# Reshaping a minibinder against DegU

The target was the transcriptional regulatory protein DegU from an unclassified Bacteroidota, possibly just one domain of it: MAIRIALADDHQLVRKGIRLLLESIEGFKVVAEAANGKELIEEIANINRLPDIALIDVNMPVMDGHETVSVLREKYPELRLIALSVNNDLHVIREMVRLGANAYLFKDSSPAVFRTVLQEVLDKGCYYDKQVIESLLIPENMINGHPTRNGYRNLIRSLSSRELEFIKFCCSELTYKEIADKMNISQRTVDGYRESVFDKLEVKSRTGLVLFAFNAGIYLPEN

The starting design was a 65-residue minibinder: EDPEELFEALWDFFRIIFRSEYRSERRGNDDDGDDDDRDFFEIMFSIVLALLEIFVELKKAEKEQ

Predicted structure:
């Protein structure tokens, strides 16, 4: 059964190229296309079956990618959201992750990179390059001498020891199924931890959770 | 020959055209009189996209057989 993709990009020729790339990959099908975020949201609402993944250009007229990711994340918590970008603007990537994007892709990536990111997002609900995520970390002294750990401390204290263990596994290469096995719990219980942790930490994707964990010092980026 | 290598080559050409279009947009937001260059890039996009579309359609037709 084909993986269903929705695509929004305001540049008609680029959008067609990305659609053709996606359709060249075994097992993927583009089921909705739009020139802006408003059209994308309308297209998704009008199809009978929710797409599995939405690819969302950052810069679009009428409704840009930032608002689009925010709206779709709120409306469809399980929809995977991938930001499409034309450059290595780390502030844009960080903001899109904070708004709920599961991953980012550069529009001129190779077909192999597209396939890898799509598959990782399907399997794990996240994709990040370790070097990119390290570049997204807030510098230790960025907050004008004000201790950032004060806010993190309160959030960390709200976590049970099992929730903290779950977060650390989320920073690994494990799928949620593999995390369930490692923790000796059901997949439904993993879903419960995910929902509780996302709510407590005000993160909106596993990628956002990983970024939080690195910034808060819960998990140090190693090897 | 390998059909995936042919698709990769066509996609690489698309990426070259895309990067040329991106550089032009990065320079400024006004259309400054390089209408021939923009028309050329759009024609090249269309040709490459047509070739890619033919490749994808032929691949789909083989699977349905």
């Amino acid at each position: 059964m084909a993986i269903r993709i929705a695509l929004a990009d305001d540049h008609q020729l680029v959008r067609k190229g990305i659609r053709l790339l996606l359709e060249s990959i075994e097992g993927f099908k583009v089921v909705a296309e739009a020139a802006n975020g408003k059209e994308l949201i309308e297209e998704i609402a009008n199809i009978n079956r929710l797409p599995d993944i939405a690819l969302i250009d950052v810069n679009m007229p009428v409704m840009d990618g930032h608002e689009t990711v925010s709206v779709l994340r709120e409306k469809y918590p399980e929809l995977r959201l991938i930001a499409l970008s034309v450059n290595n603007d780390l502030h844009v990537i960080r903001e899109m992750v904070r708004l709920g994007a599961n991953a980012y892709l550069f529009k001129d990536s190779s077909p192999a990179v597209f396939r890898t990111v799509l598959q990782e997002v399907l399997d794990k609900g996240c994709y990040y390059d370790k070097q990119v995520i390290e570049s997204l970390l807030i510098p230790e002294n960025m907050i004008n001498g004000h201790p950032t750990r004060n806010g993190y401390r309160n959030l960390i204290r709200s976590l049970s020891s099992r929730e903290l263990e779950f977060i650390k596994f989320c920073c690994s290469e494990l799928t949620y199924k593999e995390i369930a096995d490692k923790m000796n719990i059901s997949q439904r219980t993993v879903d419960g931890y995910r929902e509780s942790v996302f709510d407590k930490l005000e993160v909106k994707s596993r990628t956002g959770l990983v970024l939080f964990a690195f910034n808060a010092g819960i998990y140090l980026p190693e090897n | 020959e390998d059909p995936e290598e042919l698709f990769e080559a066509l996609w690489d050409f698309f990426r070259i055209i895309f990067r040329s279009e991106y550089r032009s947009e990065r320079r400024g937001n006004d259309d400054d009189g390089d209408d021939d260059d923009r028309d050329f890039f759009e024609i090249m996009f269309s040709i490459v996209l047509a070739l890619l579309e033919i490749f994808v359609e032929l691949k789909k037709a083989e699977k349905e057989q």

The binder laid two helices across a mixed surface. Target Leu13, Val14, Gly17, Leu20 and Leu21 formed a nonpolar helical patch, bordered by charged Lys16, Glu23 and Glu26. The binder's first helix also reached the target loops carrying Val86, Lys107 and Asp108.

All structures and binding outcomes here were computed, not measured. Each candidate carried one or two substitutions in the binder and was compared with the parent, the best design up to that point.

## Arg19 to Trp

For Arg19 to Trp, the model expected binding to fall. In the parent, this first-helix arginine formed a salt bridge with target Asp108. The candidate could not be placed reliably on the target, so the cost may have come from the missing charge, the bulky ring or both. The parent stayed.

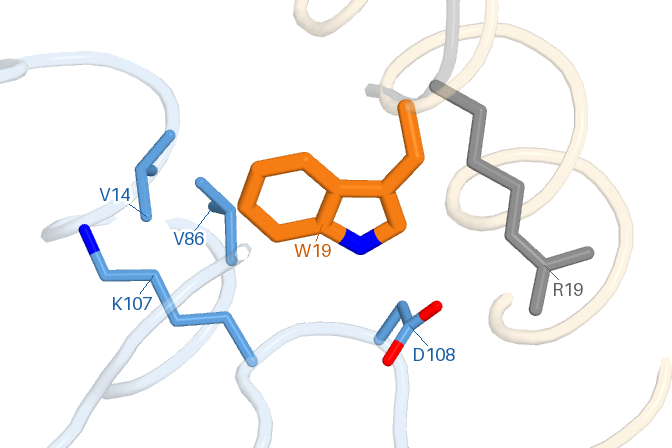
Binder Arg19 to Trp near target Val14, Val86, Lys107 and Asp108, with the old side chain gray, the new one orange and target residues blue. Only one of the repeated predictions is pictured each time, with dashes for its possible hydrogen bonds; some don't hold up in repeat predictions, and the text doesn't count them.

## Phe7 to Leu and Glu21 to Arg

Together, Phe7 to Leu and Glu21 to Arg amounted to a neutral change in predicted binding. Binder Phe7 had rested against target Leu21, Ser24 and Pro111, and the smaller leucine no longer reached Leu21. Farther along the first helix, Glu21 had grazed target His11, while arginine found no lasting partner. Neither substitution was kept.

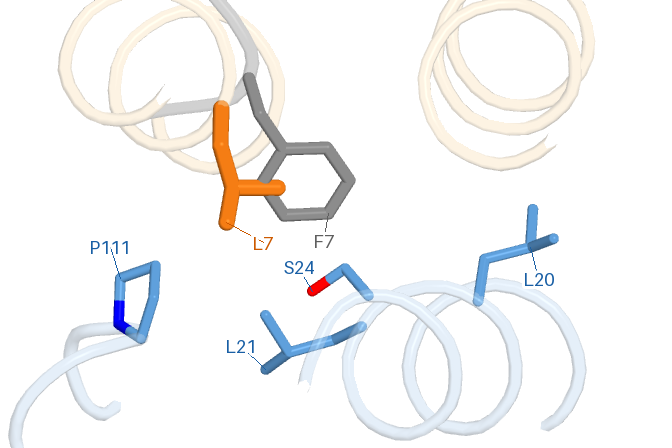
Binder Phe7 to Leu beside target Leu20, Leu21, Ser24 and Pro111.

## Arg19 to His

With Arg19 to His, the candidate was predicted to bind about as tightly as the parent. Histidine is shorter and usually uncharged, an unlikely stand-in for arginine opposite target Asp108. The pose was uncertain, however, so no contacts could explain the tie, and it was only weak evidence that the salt bridge was dispensable. Arg19 remained.

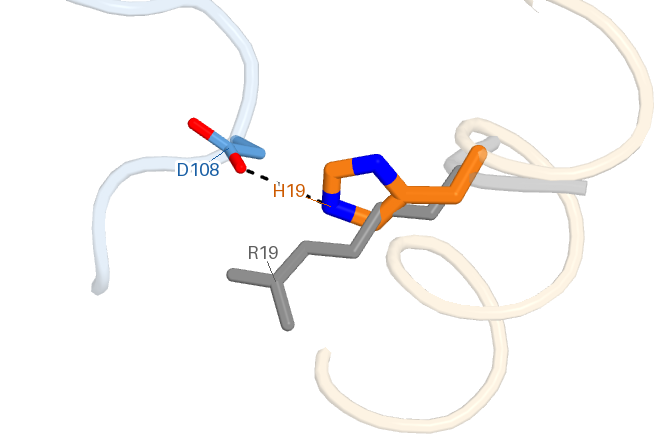
Binder Arg19 to His near target Asp108.

## Phe18 to Asp

Phe18 to Asp was a probable impairment in the model. The binder's phenylalanine had nestled among target Val14, Val86, Lys107 and Asp108, and the candidate had no trustworthy pose. Aspartate would remove a broad nonpolar surface and bring a negative charge near Asp108, either of which could account for the decline. Phe18 was retained.

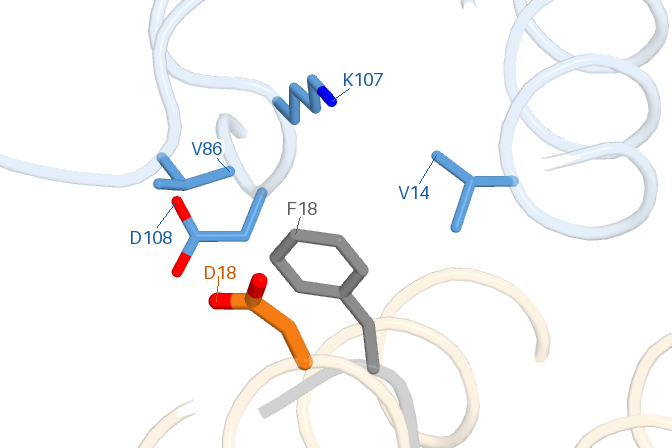
Binder Phe18 to Asp, laid onto the earlier design's pose, with target Val14, Val86, Lys107 and Asp108.

## Leu49 to Asp and Lys63 to Ala

For Leu49 to Asp with Lys63 to Ala, binding was expected to weaken. On the second helix, Leu49 had lain against target Leu13 and Lys16, and Lys63 had formed a salt bridge with target Glu26. The candidate's placement was unreliable. Burying a charge and removing an ion pair were both plausible costs, but they could not be separated, and the pair was dropped.

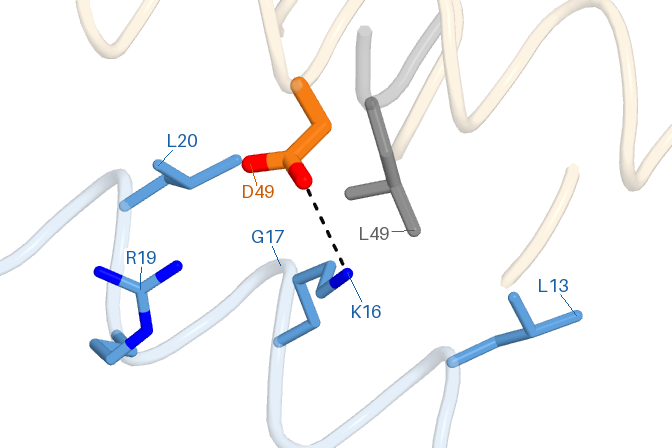
Binder Leu49 to Asp near target Leu13, Lys16, Gly17, Arg19 and Leu20.

## Leu49 to Ile

In summary, Leu49 to Ile was computed to be neutral. Isoleucine kept the contact with target Lys16 but lost Leu13, and binder Val56 slipped away from target Ser24. A similarly sized nonpolar side chain apparently served well enough despite its different branching. The parent kept its leucine.

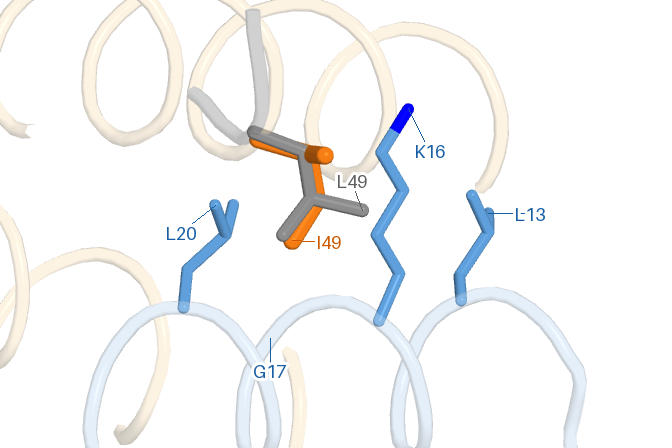
Binder Leu49 to Ile beside target Leu13, Lys16, Gly17 and Leu20.

## Lys63 to Trp

Lys63 to Trp gave a candidate predicted to bind more tightly than the parent. Lysine, near the binder's C-terminus, had engaged only target Glu26. Tryptophan gave up that salt bridge and spread across target Ser24, Ile25 and Glu26. Exposed ion pairs often contribute little because water competes for both charges, so covering this edge with a broad ring was probably worth more. This candidate became the parent.

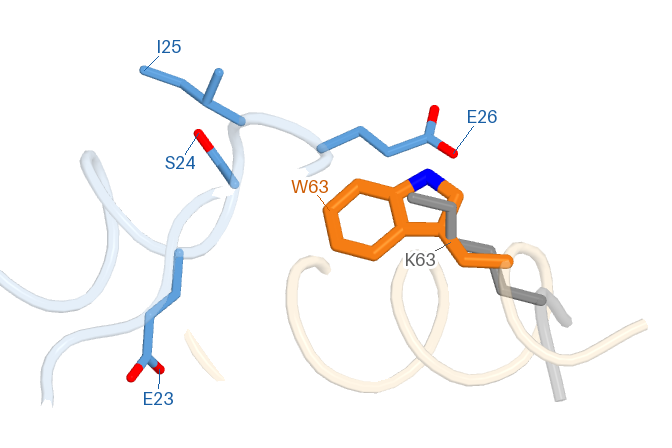
Binder Lys63 to Trp with target Glu23, Ser24, Ile25 and Glu26.

## Glu8 to Asn and Lys59 to Met

The model marked Glu8 to Asn with Lys59 to Met as a probable improvement. Binder Glu8 had leaned on target Pro111, which asparagine only brushed. Lys59 had hydrogen-bonded to the backbone of target Ser24, whereas methionine packed against that residue. Binder Phe7 also gained contact with target Leu20. Better nonpolar packing may have been responsible, though neither substitution was tested alone. Both were carried forward.

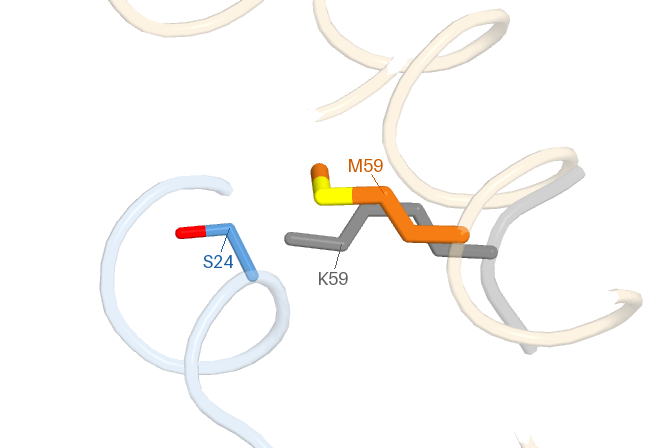
Binder Lys59 to Met beside target Ser24.

## Phe45 to Met

For Phe45 to Met, the model expected binding to rise. Both side chains reached from the second helix to target Leu13, so the contacts alone did not explain the gain. A flexible, unbranched methionine may have settled against the leucine more comfortably than a rigid ring. Met45 joined the parent.

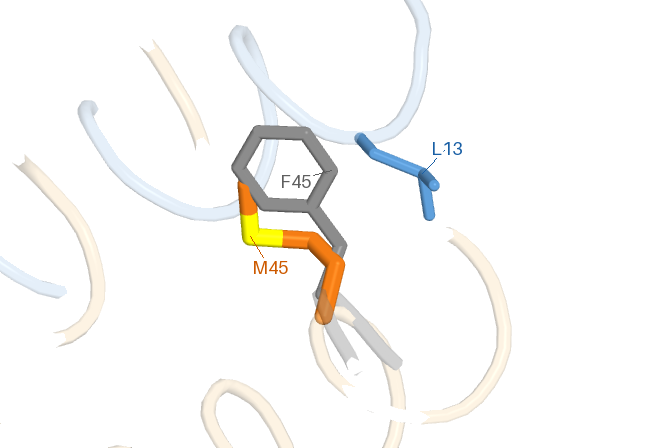
Binder Phe45 to Met against target Leu13.

## Met45 to Ile

The predicted verdict on Met45 to Ile was a setback. Once again the partner was target Leu13, before and after. Isoleucine is also nonpolar, but it is shorter and branches beside the backbone, which suggested that reach and flexibility mattered here as well as hydrophobicity. Methionine stayed.

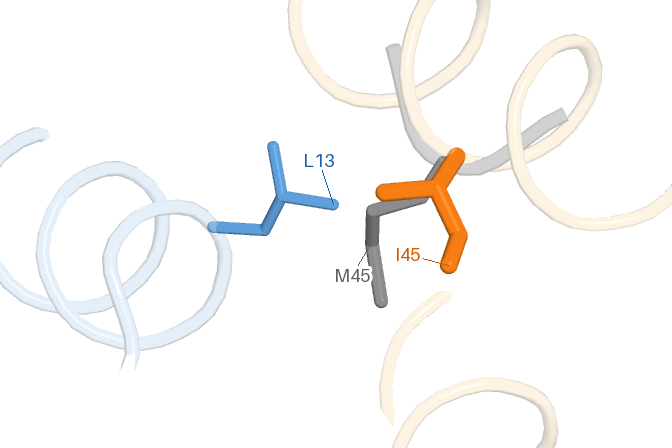
Binder Met45 to Ile against target Leu13.

## Arg19 to Pro

With Arg19 to Pro, the candidate was modelled as a looser binder than the parent. The salt bridge to target Asp108 vanished, and proline made no stable contact in its place. Neighboring binder Phe18 also lost its hold on target Val86 and Lys107. Proline cannot donate the backbone hydrogen bond a helix needs, so it probably distorted this stretch. It was discarded.

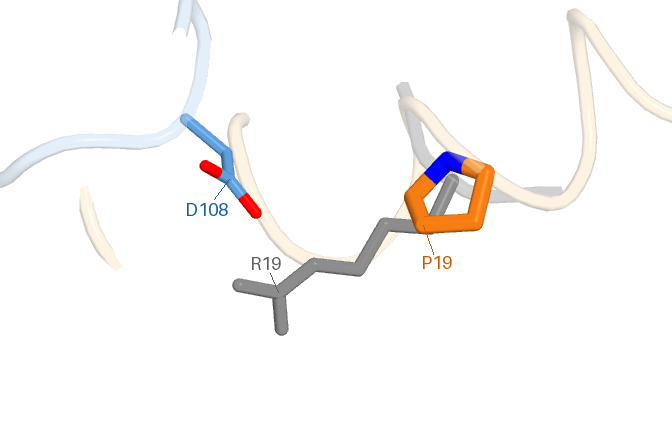
Binder Arg19 to Pro near target Asp108.

## Arg19 to Tyr

Arg19 to Tyr registered as a probable impairment to predicted binding. Tyrosine only skimmed target Asp108, where arginine had paired with it. Like tryptophan, it offered a large neutral ring to an acidic residue, which seemed a poor match. Since histidine had tied, lost charge might not have been the whole explanation. The parent was unchanged.

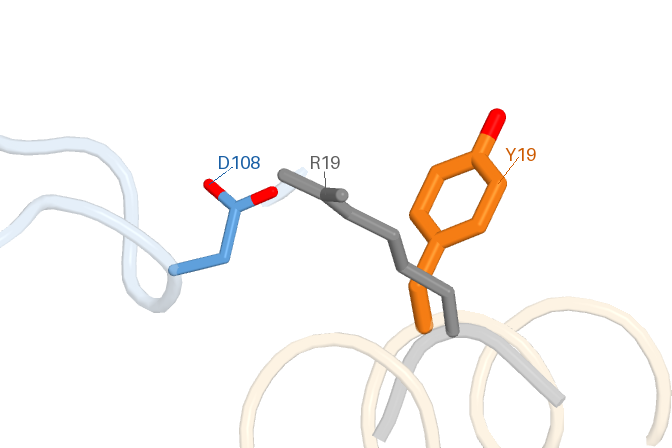
Binder Arg19 to Tyr near target Asp108.

## Leu49 to Gln

For Leu49 to Gln, the model expected binding to fall steeply. Glutamine still touched target Leu13 and Lys16, and even added a hydrogen bond to the Leu13 backbone. That bond probably could not repay the cost of stripping water from an amide in a nonpolar spot. This reading fitted both the tolerated isoleucine and the decline in the candidate containing aspartate. Leu49 stayed.

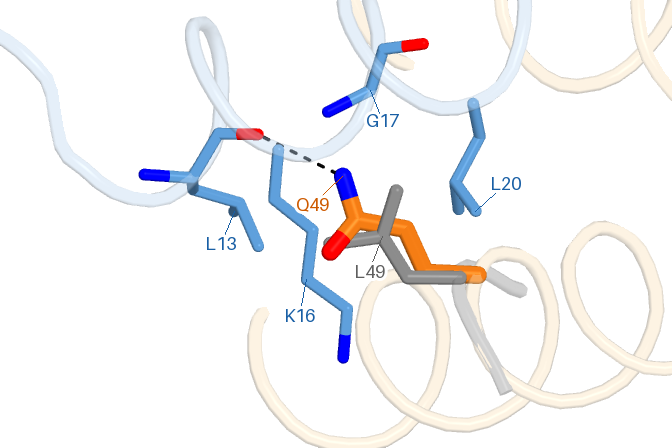
Binder Leu49 to Gln among target Leu13, Lys16, Gly17 and Leu20.

## Glu1 to Pro and Glu21 to Trp

Taken together, Glu1 to Pro and Glu21 to Trp were a predicted improvement. Neither glutamate had a steady target partner in this parent. Pro1, at the binder's N-terminus, had none either, but Trp21 lay against target His11 and Val14. Elsewhere, binder Lys60 gained packing on target Glu23, while binder Phe14 left target Gly17. The new aromatic contact was a plausible source of the gain, though the pairing left that unproven. Both substitutions entered the parent.

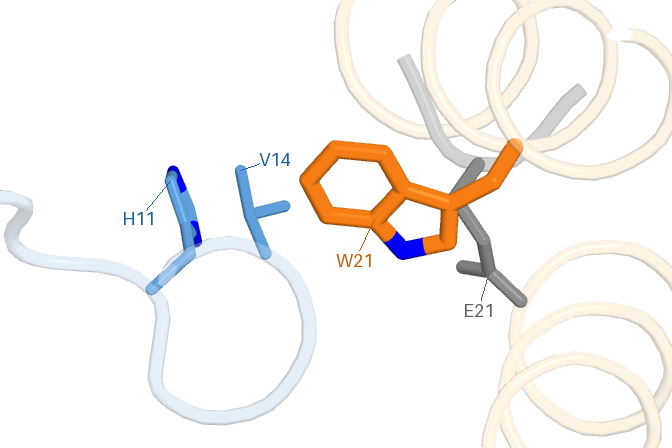
Binder Glu21 to Trp with target His11 and Val14.

## Val56 to Leu

Val56 to Leu produced a candidate expected to bind as tightly as the parent. Leucine met the same target residues as valine, namely Leu20, Glu23 and Ser24. Binder Lys60, a helical turn away, lost its packing against Glu23. The site seemed to have room for the extra carbon without rewarding it, and valine was kept.

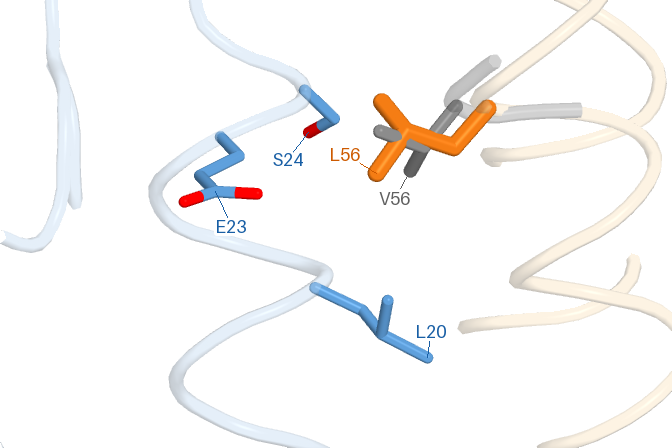
Binder Val56 to Leu beside target Leu20, Glu23 and Ser24.

## Phe18 to Met and Lys60 to Glu

Phe18 to Met with Lys60 to Glu was a probable wash in the model. Met18 held on to target Val14, Lys107 and Asp108 but lost Val86. Glu60 replaced a salt bridge to target Glu23 with two negative charges close together.

The surroundings shifted too. Binder Tyr22 gained packing on target Val14 and a hydrogen bond to Lys107, and binder Phe14 regained target Gly17. Meanwhile, binder Trp21 and Leu49 lost target Val14 and Leu20, respectively. Gains and losses may have cancelled, and neither substitution was adopted.

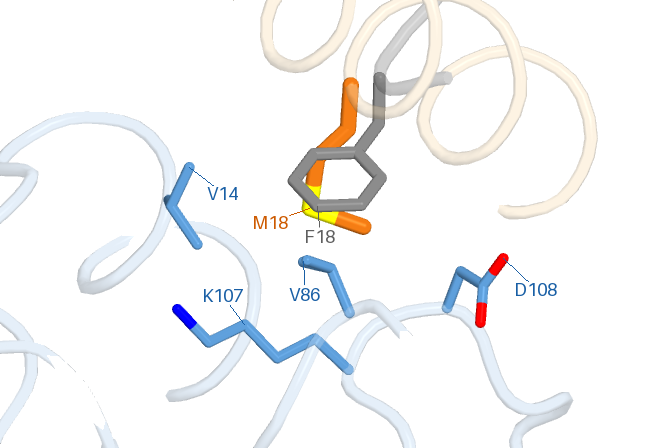
Binder Phe18 to Met among target Val14, Val86, Lys107 and Asp108.

## Phe40 to Ser and Glu62 to Leu

For Phe40 to Ser with Glu62 to Leu, the model expected binding to hold. Both positions lay on the second helix and made no consistent target contact before or after, which probably explained why such different chemistry mattered so little. The parent stood.

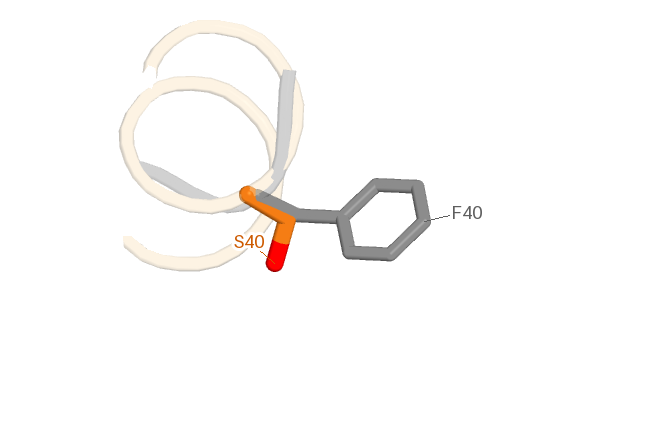
Binder Phe40 to Ser, with no target residue close enough to be drawn.

## The final design

The best design combined Glu1 to Pro, Glu8 to Asn, Glu21 to Trp, Phe45 to Met, Lys59 to Met and Lys63 to Trp. It was predicted to bind far better than the start, with a confidently modelled interface.

Its sequence was: PDPEELFNALWDFFRIIFRSWYRSERRGNDDDGDDDDRDFFEIMMSIVLALLEIFVELMKAEWEQ

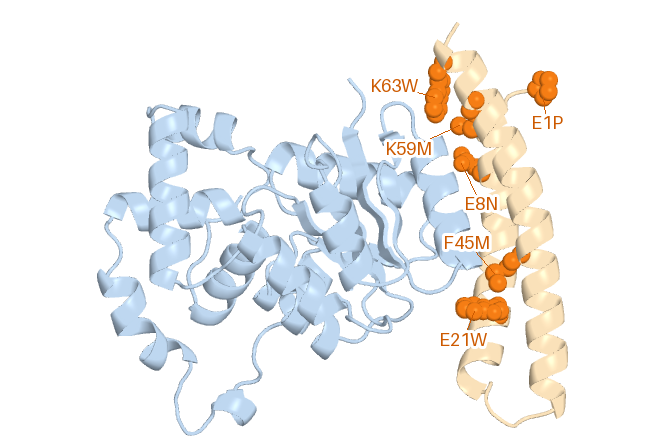
The final complex, with the target pale blue, the binder pale orange and side chains that differ from the start as orange spheres.

## What the predictions favor against DegU

The predictions favor nonpolar coverage of the target's helical patch. On the binder's second helix, that means flexible methionine at 45 against target Leu13, leucine or isoleucine at 49, and valine or leucine at 56. Tryptophan at 63 extends the coverage over target Ser24, Ile25 and Glu26. Methionine at 59 and tryptophan at 21 also look useful, although each arrived with another substitution.

On the binder's first helix, position 18 appears to need a sizeable nonpolar side chain by target Val14, and arginine remains the best-supported choice at 19, opposite target Asp108. Binder Phe7 and Trp11 covered target Leu21, binder Arg15 hydrogen-bonded to the backbone of target Asp108, and binder Glu4 and Glu53 paired with target Arg115 and Lys16, respectively. None of those five was varied alone, so their support is mainly structural.

The predictions argue against aspartate at 18, isoleucine at 45, and proline or large aromatic rings at 19. Above all, they favor keeping position 49 nonpolar, even when a polar side chain could add a hydrogen bond.